# Shaping a Small Binder Against a MarR-Type Protein

The surface this binder covers is a patch of short helices and a neighbouring hairpin of strands. It is rich in arginine and lysine, with an exposed tyrosine, a proline and small serines among the charges. It belongs to an HTH marR-type domain-containing protein from Actinomycetes, possibly one domain of a longer chain.

Target sequence: MPTVSDLLCFDLYTTSRAVTGFYRPILDKAGITYPQFLVMLLLWERDSRPIRELVHELDLEYSTLSPLIKRLEKSGLLVRVTHPDDERSVLVQLTDKGRDLQWIGGEMTSKLGEALGMTNDEIAVLRKALHRVKHGAER

The starting binder is a helical miniprotein of 76 residues: QSFEEIVKELGEEFLANFTEEDLEELDSNELFYDFYDYFIDKRFGDDYYDSFKKNMDLEKFRLAKKLFLEVLAAAQ

Backbone model:
Amino acid sequence: MPTVSDLLCFDLYTTSRAVTGFYRPILDKAGITYPQFLVMLLLWERDSRPIRELVHELDLEYSTLSPLIKRLEKSGLLVRVTHPDDERSVLVQLTDKGRDLQWIGGEMTSKLGEALGMTNDEIAVLRKALHRVKHGAER
Amino acid sequence: QSFEEIVKELGEEFLANFTEEDLEELDSNELFYDFYDYFIDKRFGDDYYDSFKKNMDLEKFRLAKKLFLEVLAAAQ
Repeated sequence: MPTVSDLLCFDLYTTSRAVTGFYRPILDKAGITYPQFLVMLLLWERDSRPIRELVHELDLEYSTLSPLIKRLEKSGLLVRVTHPDDERSVLVQLTDKGRDLQWIGGEMTSKLGEALGMTNDEIAVLRKALHRVKHGAER
Repeated sequence: QSFEEIVKELGEEFLANFTEEDLEELDSNELFYDFYDYFIDKRFGDDYYDSFKKNMDLEKFRLAKKLFLEVLAAAQ
């Protein structure tokens, strides 16, 4: 019988909780969750995007992302707008309140980088390994 | 398989993983736009912004909306 320490899935579970827990105090100031932060991060990089792009970049399902975007709308951080030239297209856009939270992105990136103490090479190796695990689990 | 059958089948697939609480919170019109994005992506993939966007006319868009809203109503 394997022990918990032998389980790769347990390592992934605890690592994910540690990282999201690390961000919690910062995100609490903004009143958003970690998945909501990921959506906001994409929009801070490039605003006015269809939900399809967010789904693909975040590797989430519509059943996760649609309610998440709705909650961000209710918080006043983004809006859905119909494309002015094509009523069949809808874009997700930041409000002024949503743009004012952009400081979070810089703070979180800086603080995590300091806390990890990993070189760029170590991060690249880890990222590649994580991508292999994810790909294998999704087959 | 007809366009109508495809829309209904994908509509049911789209809705299957939503919780009842989330469906009650979402506006049906907004949910349709998310479904339509899903439908185009699922049926056409990376061609969405190319040839197939040109091939999905407004009549089919309106029909898809009508059918999806029927599927949504039946799911609630």

Nothing here has been measured: every structure and every outcome is a computer prediction.

The binder lays its third helix across the patch. Acidic side chains face the target's arginines and lysines, while aromatic and aliphatic ones meet its Tyr62, Pro67 and Arg88. Each design makes a pair of swaps in the best design so far and is compared with it.

## 1. What does a shorter acid do at position 30?

The first design is E30D + Y49D. The binder's Glu30, in the third helix, forms a salt bridge with the target's Lys70 and a backbone hydrogen bond with Arg80, and lies near the like-charged Glu73. The binder's Tyr49 only grazes the target's Pro50 and Arg52.

The design ranks better, and both swaps carry forward. Asp30 trades Lys70 for a salt bridge with Arg80, still close to Glu73, while Asp49 makes no lasting contact. The binder's Glu25 loses its bridge to the target's Arg71. The shorter acid may suit Arg80 better, though neither swap is tested alone.

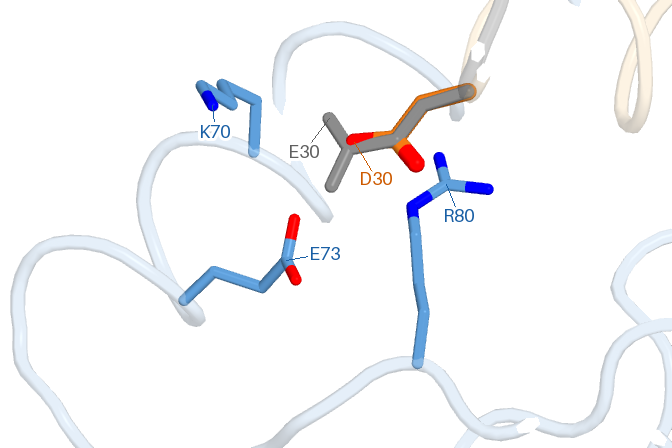
E30D beside the target's Lys70, Glu73 and Arg80, with the old side chain gray, the new one orange and target residues blue. In every panel, a dashed line is a polar contact in that particular model; only those that persist from model to model count as bonds in the text.

## 2. How does threonine compare with tyrosine at position 38?

In Y38T + R62L, the binder's Tyr38 rests against the target's Tyr62 and shares a backbone hydrogen bond with it. The binder's Arg62, in the fifth helix, brushes the target's Glu87.

Predicted affinity is far lower, and the model cannot place the binder reliably. Threonine is probably too small to replace a ring against Tyr62, but the lost arginine could matter too.

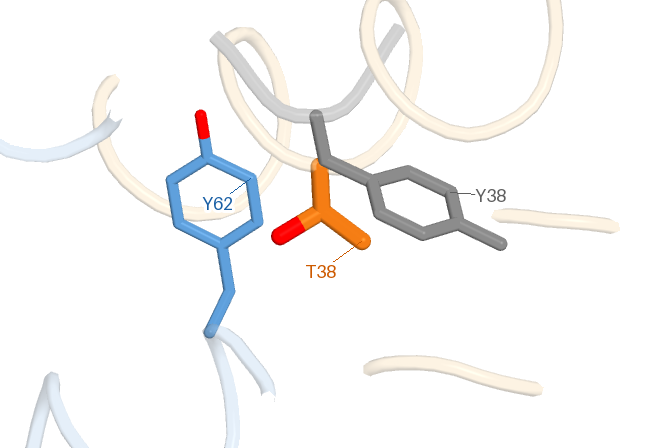
Y38T and the target's Tyr62.

## 3. What happens with smaller side chains at 26 and 61?

L26T + F61L alters separate hydrophobic contacts. The binder's Leu26 sits in a loop, against the target's Ser66, Pro67 and Lys70. Its Phe61, in the fifth helix, leans on the target's Arg88.

This design ranks far worse, with no dependable arrangement of the complex. Both swaps shrink a nonpolar surface, which could loosen the interface or the binder's own core.

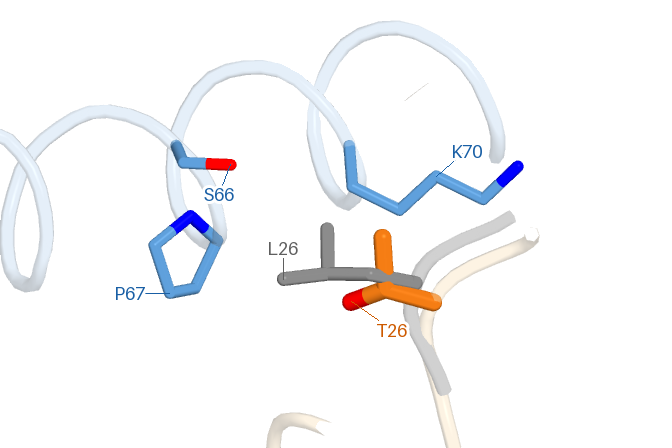
L26T with the target's Ser66, Pro67 and Lys70.

## 4. What about isoleucine at position 38?

N17Q + Y38I lengthens the binder's Asn17, a loop residue that skims the target's Ser63, and replaces the ring that meets the target's Tyr62.

The predicted effect is strongly negative. Ile38 still touches Tyr62 but lacks the backbone hydrogen bond, and Gln17 only brushes the target's Glu61 and Ser63. The binder's Asp34 and Asp37 gain contacts with Tyr62, while Asp34 leaves the target's Ile51 and the binder's Phe18 leaves Pro67. The binder seems to settle differently, so simply reaching Tyr62 may not be enough.

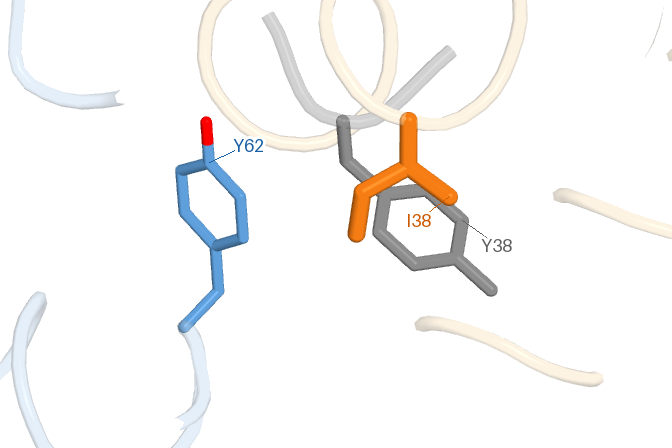
Y38I next to the target's Tyr62.

## 5. What does moving a hydroxyl do?

Y33F + F52Y removes a hydroxyl from one ring and adds one to another. The binder's Tyr33 hydrogen-bonds to the backbone of the target's Glu87 and lies against Arg88, Ser89 and Val90. The binder's Phe52 also touches that arginine.

The ranking is about the same, and the swaps are not kept. Phe33 retains Arg88 and Val90 without the hydrogen bond, and Tyr52 has no persistent contact with the target. The ring at 33 may matter more than its hydroxyl.

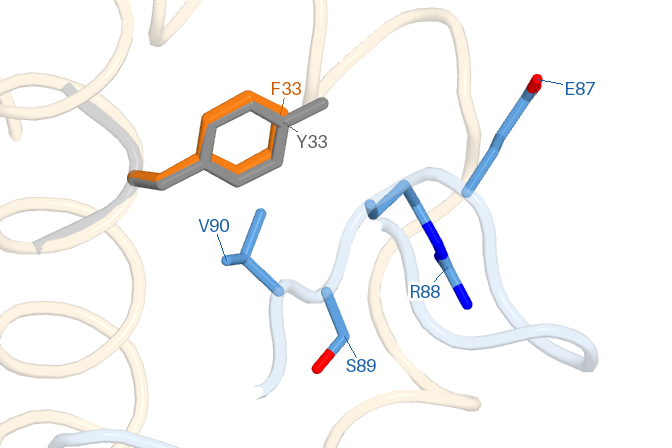
Y33F beside the target's Glu87, Arg88, Ser89 and Val90.

## 6. What does a neutral amide do at position 37?

Y36L + D37Q changes neighbours in the third helix. The binder's Tyr36 just reaches the target's Arg88. The binder's Asp37 contacts the target's Ile51, Arg52 and Tyr62, hydrogen-bonding to the backbone of the first two and forming a salt bridge with the arginine.

The design is predicted to bind more tightly and becomes the best design so far. Leu36 remains marginal. Gln37 gives up those polar links but keeps the same neighbours and gains a backbone hydrogen bond with Tyr62. The binder's Asp41 now bridges to Arg52 and hydrogen-bonds to Tyr62, and its Gly45 bonds to Arg52 through the backbone. This rearranged network plausibly explains the gain, although Leu36 may contribute.

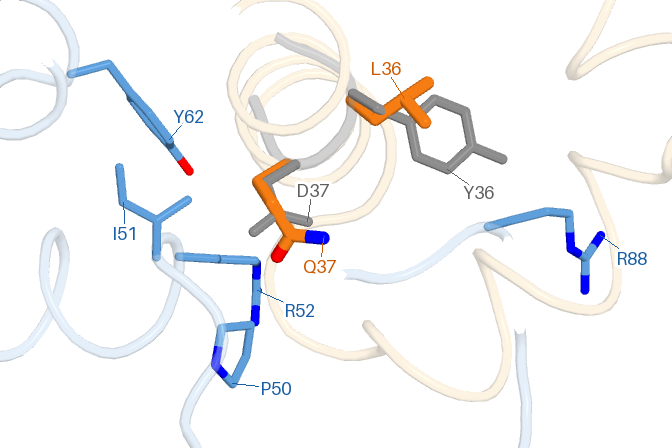
D37Q and Y36L with the target's Pro50, Ile51, Arg52, Tyr62 and Arg88.

## 7. How do changes at two outlying acids play out?

E25D + D46H shortens the binder's Glu25, which forms a salt bridge from the second helix to the target's Lys74. It also replaces the binder's Asp46, a loop residue in faint contact with the target's Arg52.

Predicted affinity drops sharply. Neither new residue holds a contact, the binder's Phe18 loses the target's Tyr62 and Pro67, and its Gln37 loses the bond to Tyr62. Aspartate may be too short for Lys74, and histidine removes a negative charge near Arg52.

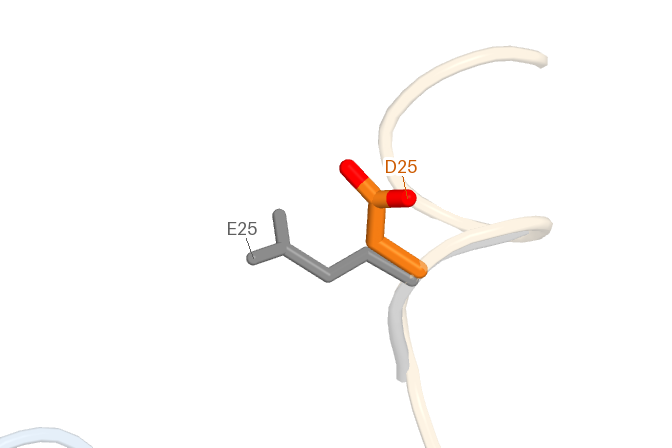
E25D, with the earlier binder laid onto the new pose.

## 8. What does His46 do with a different partner?

D46H + E59A again replaces the binder's Asp46 near the target's Arg52. It also trims the binder's Glu59, which has no regular contact with the target.

The design ranks far worse, and its placement is uncertain. The direct contacts do little to explain this. Suspicion falls on D46H, shared with the previous design, perhaps because aspartate supports the loop or complements the positive surface.

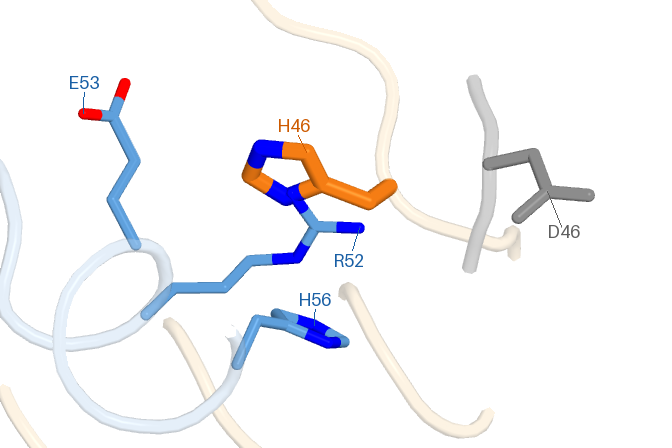
D46H overlaid on the earlier pose, near the target's Arg52, Glu53 and His56.

## 9. How does an acid compare with the ring at 48?

In A16S + Y48E, the binder's Ala16 has no lasting contact with the target, while its Tyr48, in the fourth helix, lies against the target's Arg52.

The predicted effect is roughly neutral, so the best design so far stands. Neither Ser16 nor Glu48 engages the target, though the binder's Asn17 gains a backbone hydrogen bond with the target's Ser63. The ring at 48 looks dispensable here, and an acid near an arginine does not guarantee a salt bridge.

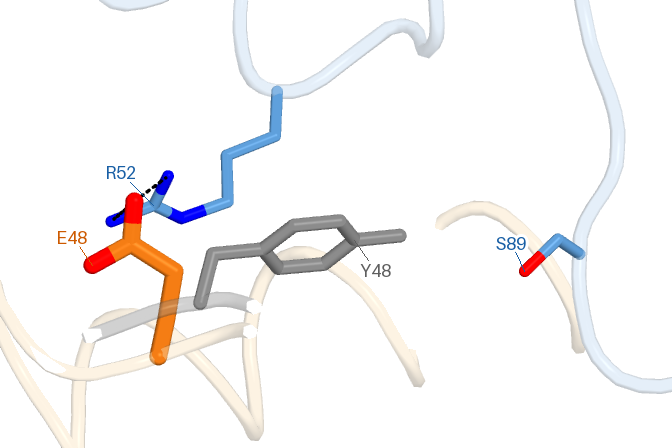
Y48E with the target's Arg52 and Ser89.

## 10. What follows from replacing the rings at 18 and 33?

F18L + Y33A changes the binder's Phe18, which spreads over the target's Tyr62, Ser63, Ser66 and Pro67. It also changes the binder's Tyr33, which meets the target's Glu87, Arg88 and Val90.

The pair is predicted to impair binding severely, leaving no trustworthy model of the complex. Unlike the phenylalanine of design 5, alanine leaves almost nothing to cover Val90. Leucine also offers less surface at 18, so either loss could be responsible.

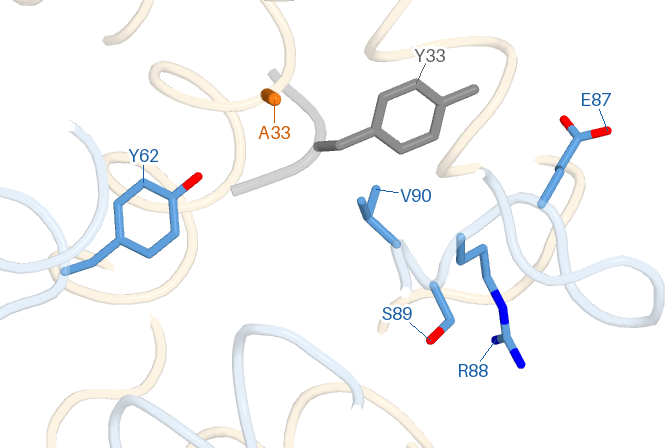
Y33A with the target's Tyr62, Glu87, Arg88, Ser89 and Val90.

## 11. What do rings do in place of two aspartates?

D22F + D41Y replaces the binder's Asp22, which touches the target's Pro67, and its Asp41. That second acid forms a salt bridge with the target's Arg52 and hydrogen bonds with His56 and Tyr62.

This one ranks far worse, and the binder finds no reliable position. Tyrosine cannot supply the charge of Asp41 and probably does not fit its tight polar setting. Phe22 may add crowding of its own.

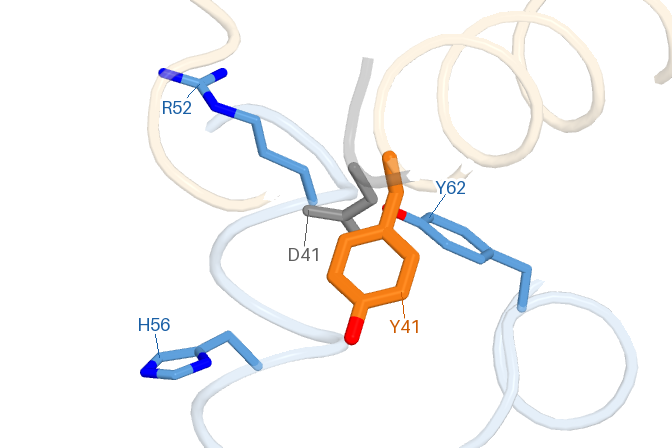
D41Y among the target's Arg52, His56 and Tyr62.

## 12. How do arginine at 26 and proline at 61 behave?

L26R + F61P returns to the binder's Leu26, against the target's Ser66, Pro67 and Lys70, and its Phe61, against the target's Arg88.

Predicted affinity is much lower, and the binding arrangement is unresolved. Arginine would bring positive charge close to Lys70, while proline removes a ring and tends to break helices. Either could be enough.

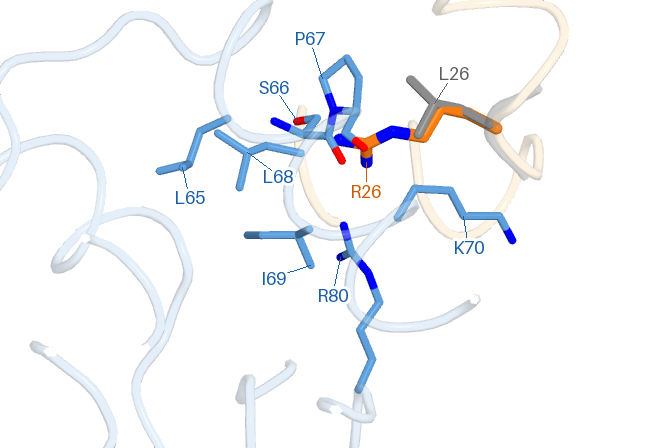
L26R overlaid on the earlier pose, with target residues including Ser66, Pro67, Lys70 and Arg80.

## 13. What if both positions stay hydrophobic?

L26I + F61W keeps the chemical class of the binder's Leu26 and Phe61, which face the target's Pro67 region and Arg88 respectively.

The design is predicted to bind far more weakly, with no convincing placement. Isoleucine branches closer to the backbone and tryptophan is bulkier, so at least one of these sites probably depends on shape as well as hydrophobicity.

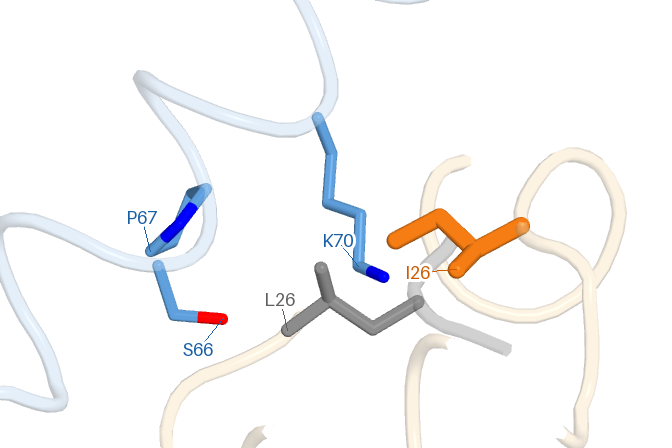
L26I against the target's Ser66, Pro67 and Lys70.

## 14. What does glutamate do in the loops?

G45E + D57E changes the binder's Gly45, whose backbone hydrogen-bonds to the target's Arg52, and its Asp57, which lightly touches the target's Arg88.

The predicted effect is heavily negative, and the model cannot settle on a complex. Acids near arginines might seem attractive, but glycine allows backbone angles that glutamate resists. A distorted loop is one possible cause, though D57E cannot be excluded.

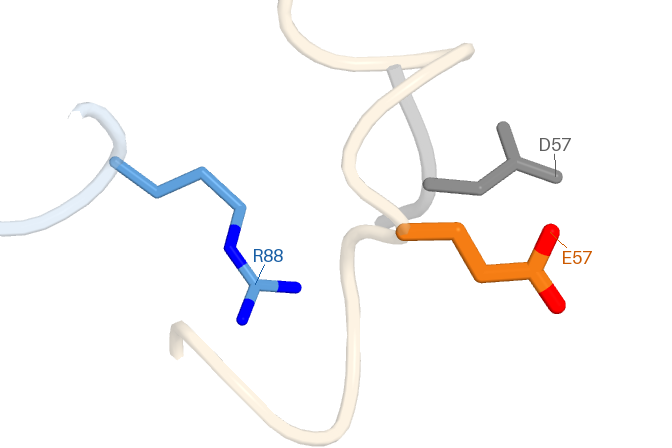
D57E near the target's Arg88.

## 15. What about charge at 37 and glycine at 61?

Q37E + F61G puts an acid in place of the binder's Gln37, which sits among the target's Ile51, Arg52 and Tyr62. It also strips the binder's Phe61 of the ring that meets the target's Arg88.

The ranking is far worse, and the binder's location is in doubt. Glycine could leave a cavity and weaken the fifth helix. Every design that changes Phe61 fares badly, so this says little about Glu37 itself.

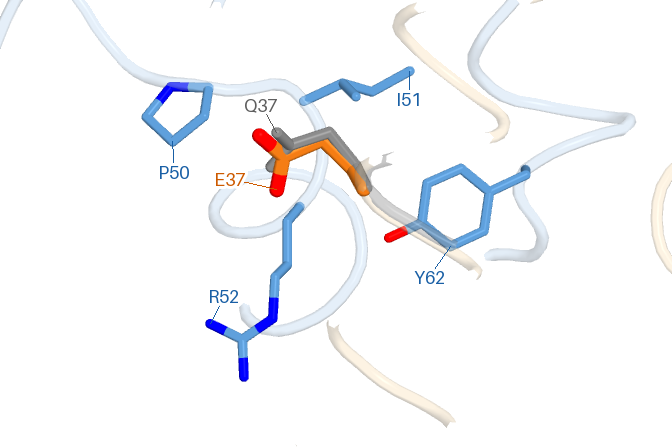
Q37E overlaid on the earlier pose, with the target's Pro50, Ile51, Arg52 and Tyr62.

## 16. How do changes to the rings around Tyr62 play out?

F18Q + Y38F alters the binder's Phe18 and Tyr38, both in contact with the target's Tyr62. Phe18 also covers the target's Ser63, Ser66 and Pro67.

These swaps are predicted to impair binding greatly, and no firm arrangement emerges. Glutamine is the more drastic change, replacing a broad nonpolar face with a flexible amide. Still, the hydroxyl of Tyr38 may matter too.

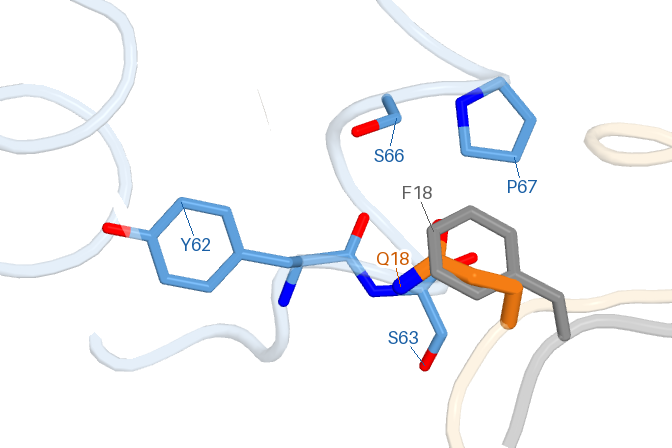
F18Q overlaid on the earlier pose, with the target's Tyr62, Ser63, Ser66 and Pro67.

## 17. What does a shift in charge do at 25 and 26?

E25M + L26R replaces the binder's Glu25, partner of the target's Lys74, and its Leu26, which rests on the target's Ser66, Pro67 and Lys70.

Again the design ranks far worse and cannot be placed with confidence. Removing an acid and adding a base probably works against this positively charged helix of the target.

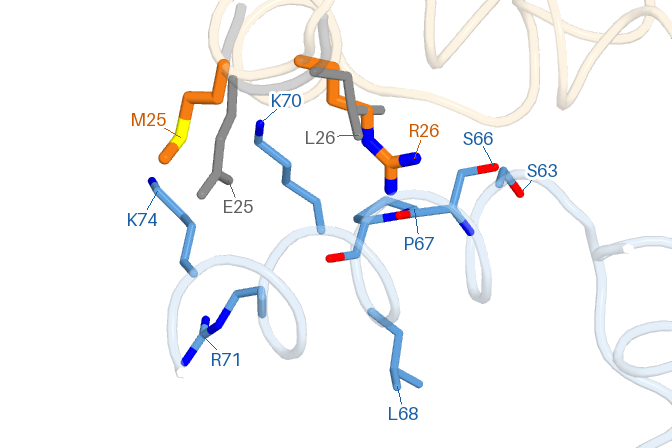
L26R and E25M overlaid on the earlier pose, with target residues including Pro67, Lys70, Arg71 and Lys74.

## 18. What does a longer acid do at position 34?

D34E + M56Q extends the binder's Asp34, which touches the target's Ile51, hydrogen-bonds to Ser66 and bridges to Arg80. The binder's Met56 has a backbone hydrogen bond with the target's Arg88.

Predicted affinity falls a long way. Glu34 keeps its partners and adds the target's Tyr62, but Gln56 loses hold of Arg88. The binder's Gln37 loses Ile51 and its bond to Tyr62, and its Phe18 leaves the target's Pro67. The longer acid may push its neighbours out of place, or the loop swap may shift the binder.

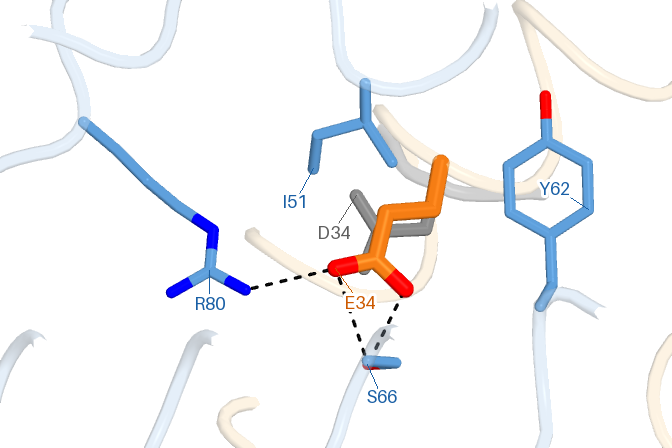
D34E among the target's Ile51, Tyr62, Ser66 and Arg80.

## 19. What does Tyr41 do alongside His48?

D41Y + Y48H replaces the binder's Asp41, linked to the target's Arg52, His56 and Tyr62, and its Tyr48, which lies against Arg52.

The design ranks worse. Tyr41 makes no sustained contact and His48 only grazes Arg52. The binder's Gln37 and Gly45 also lose their backbone bonds with the target. Since design 9 tolerates losing Tyr48, the missing Asp41 is the likelier cause.

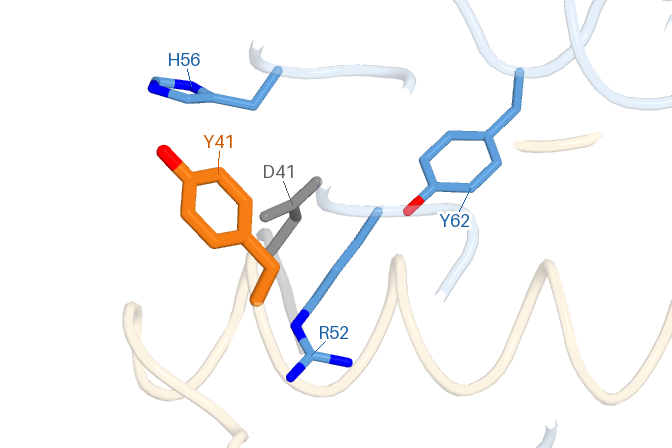
D41Y with the target's Arg52, His56 and Tyr62.

## What does this target want from a binder?

The best design overall is design 6, carrying E30D + Y36L + D37Q + Y49D. It ranks far better than the start, and its interface is predicted with confidence.

Final sequence: QSFEEIVKELGEEFLANFTEEDLEELDSNDLFYDFLQYFIDKRFGDDYDDSFKKNMDLEKFRLAKKLFLEVLAAAQ

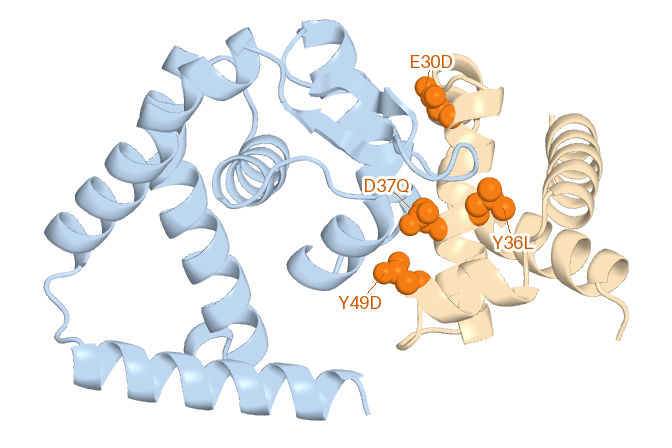
The final complex, with the target pale blue, the binder pale orange and side chains that differ from the start as orange spheres.

The predictions favor well-placed acids on the binder: Asp30 and Asp34 at the target's Arg80, Asp41 at Arg52 and His56, and Glu25 at Lys74. Between Asp34 and Asp41 they favor a neutral Gln37, nestled among the target's Ile51, Arg52 and Tyr62.

They also favor keeping the binder's nonpolar shapes: Phe18 and Tyr38 against the target's Tyr62, Leu26 against Pro67, Phe61 against Arg88, and a ring at 33 over Arg88 and Val90. The binder's Tyr48 and the hydroxyl of Tyr33 appear more negotiable.

Because the swaps come in pairs, the cautions about single positions are inferences. The predictions argue against shrinking or reshaping those nonpolar side chains, adding positive charge near the target's Lys70, putting a ring at binder position 41, changing the length of the acids at 25 and 34, or disturbing the loop at Gly45 and Asp46.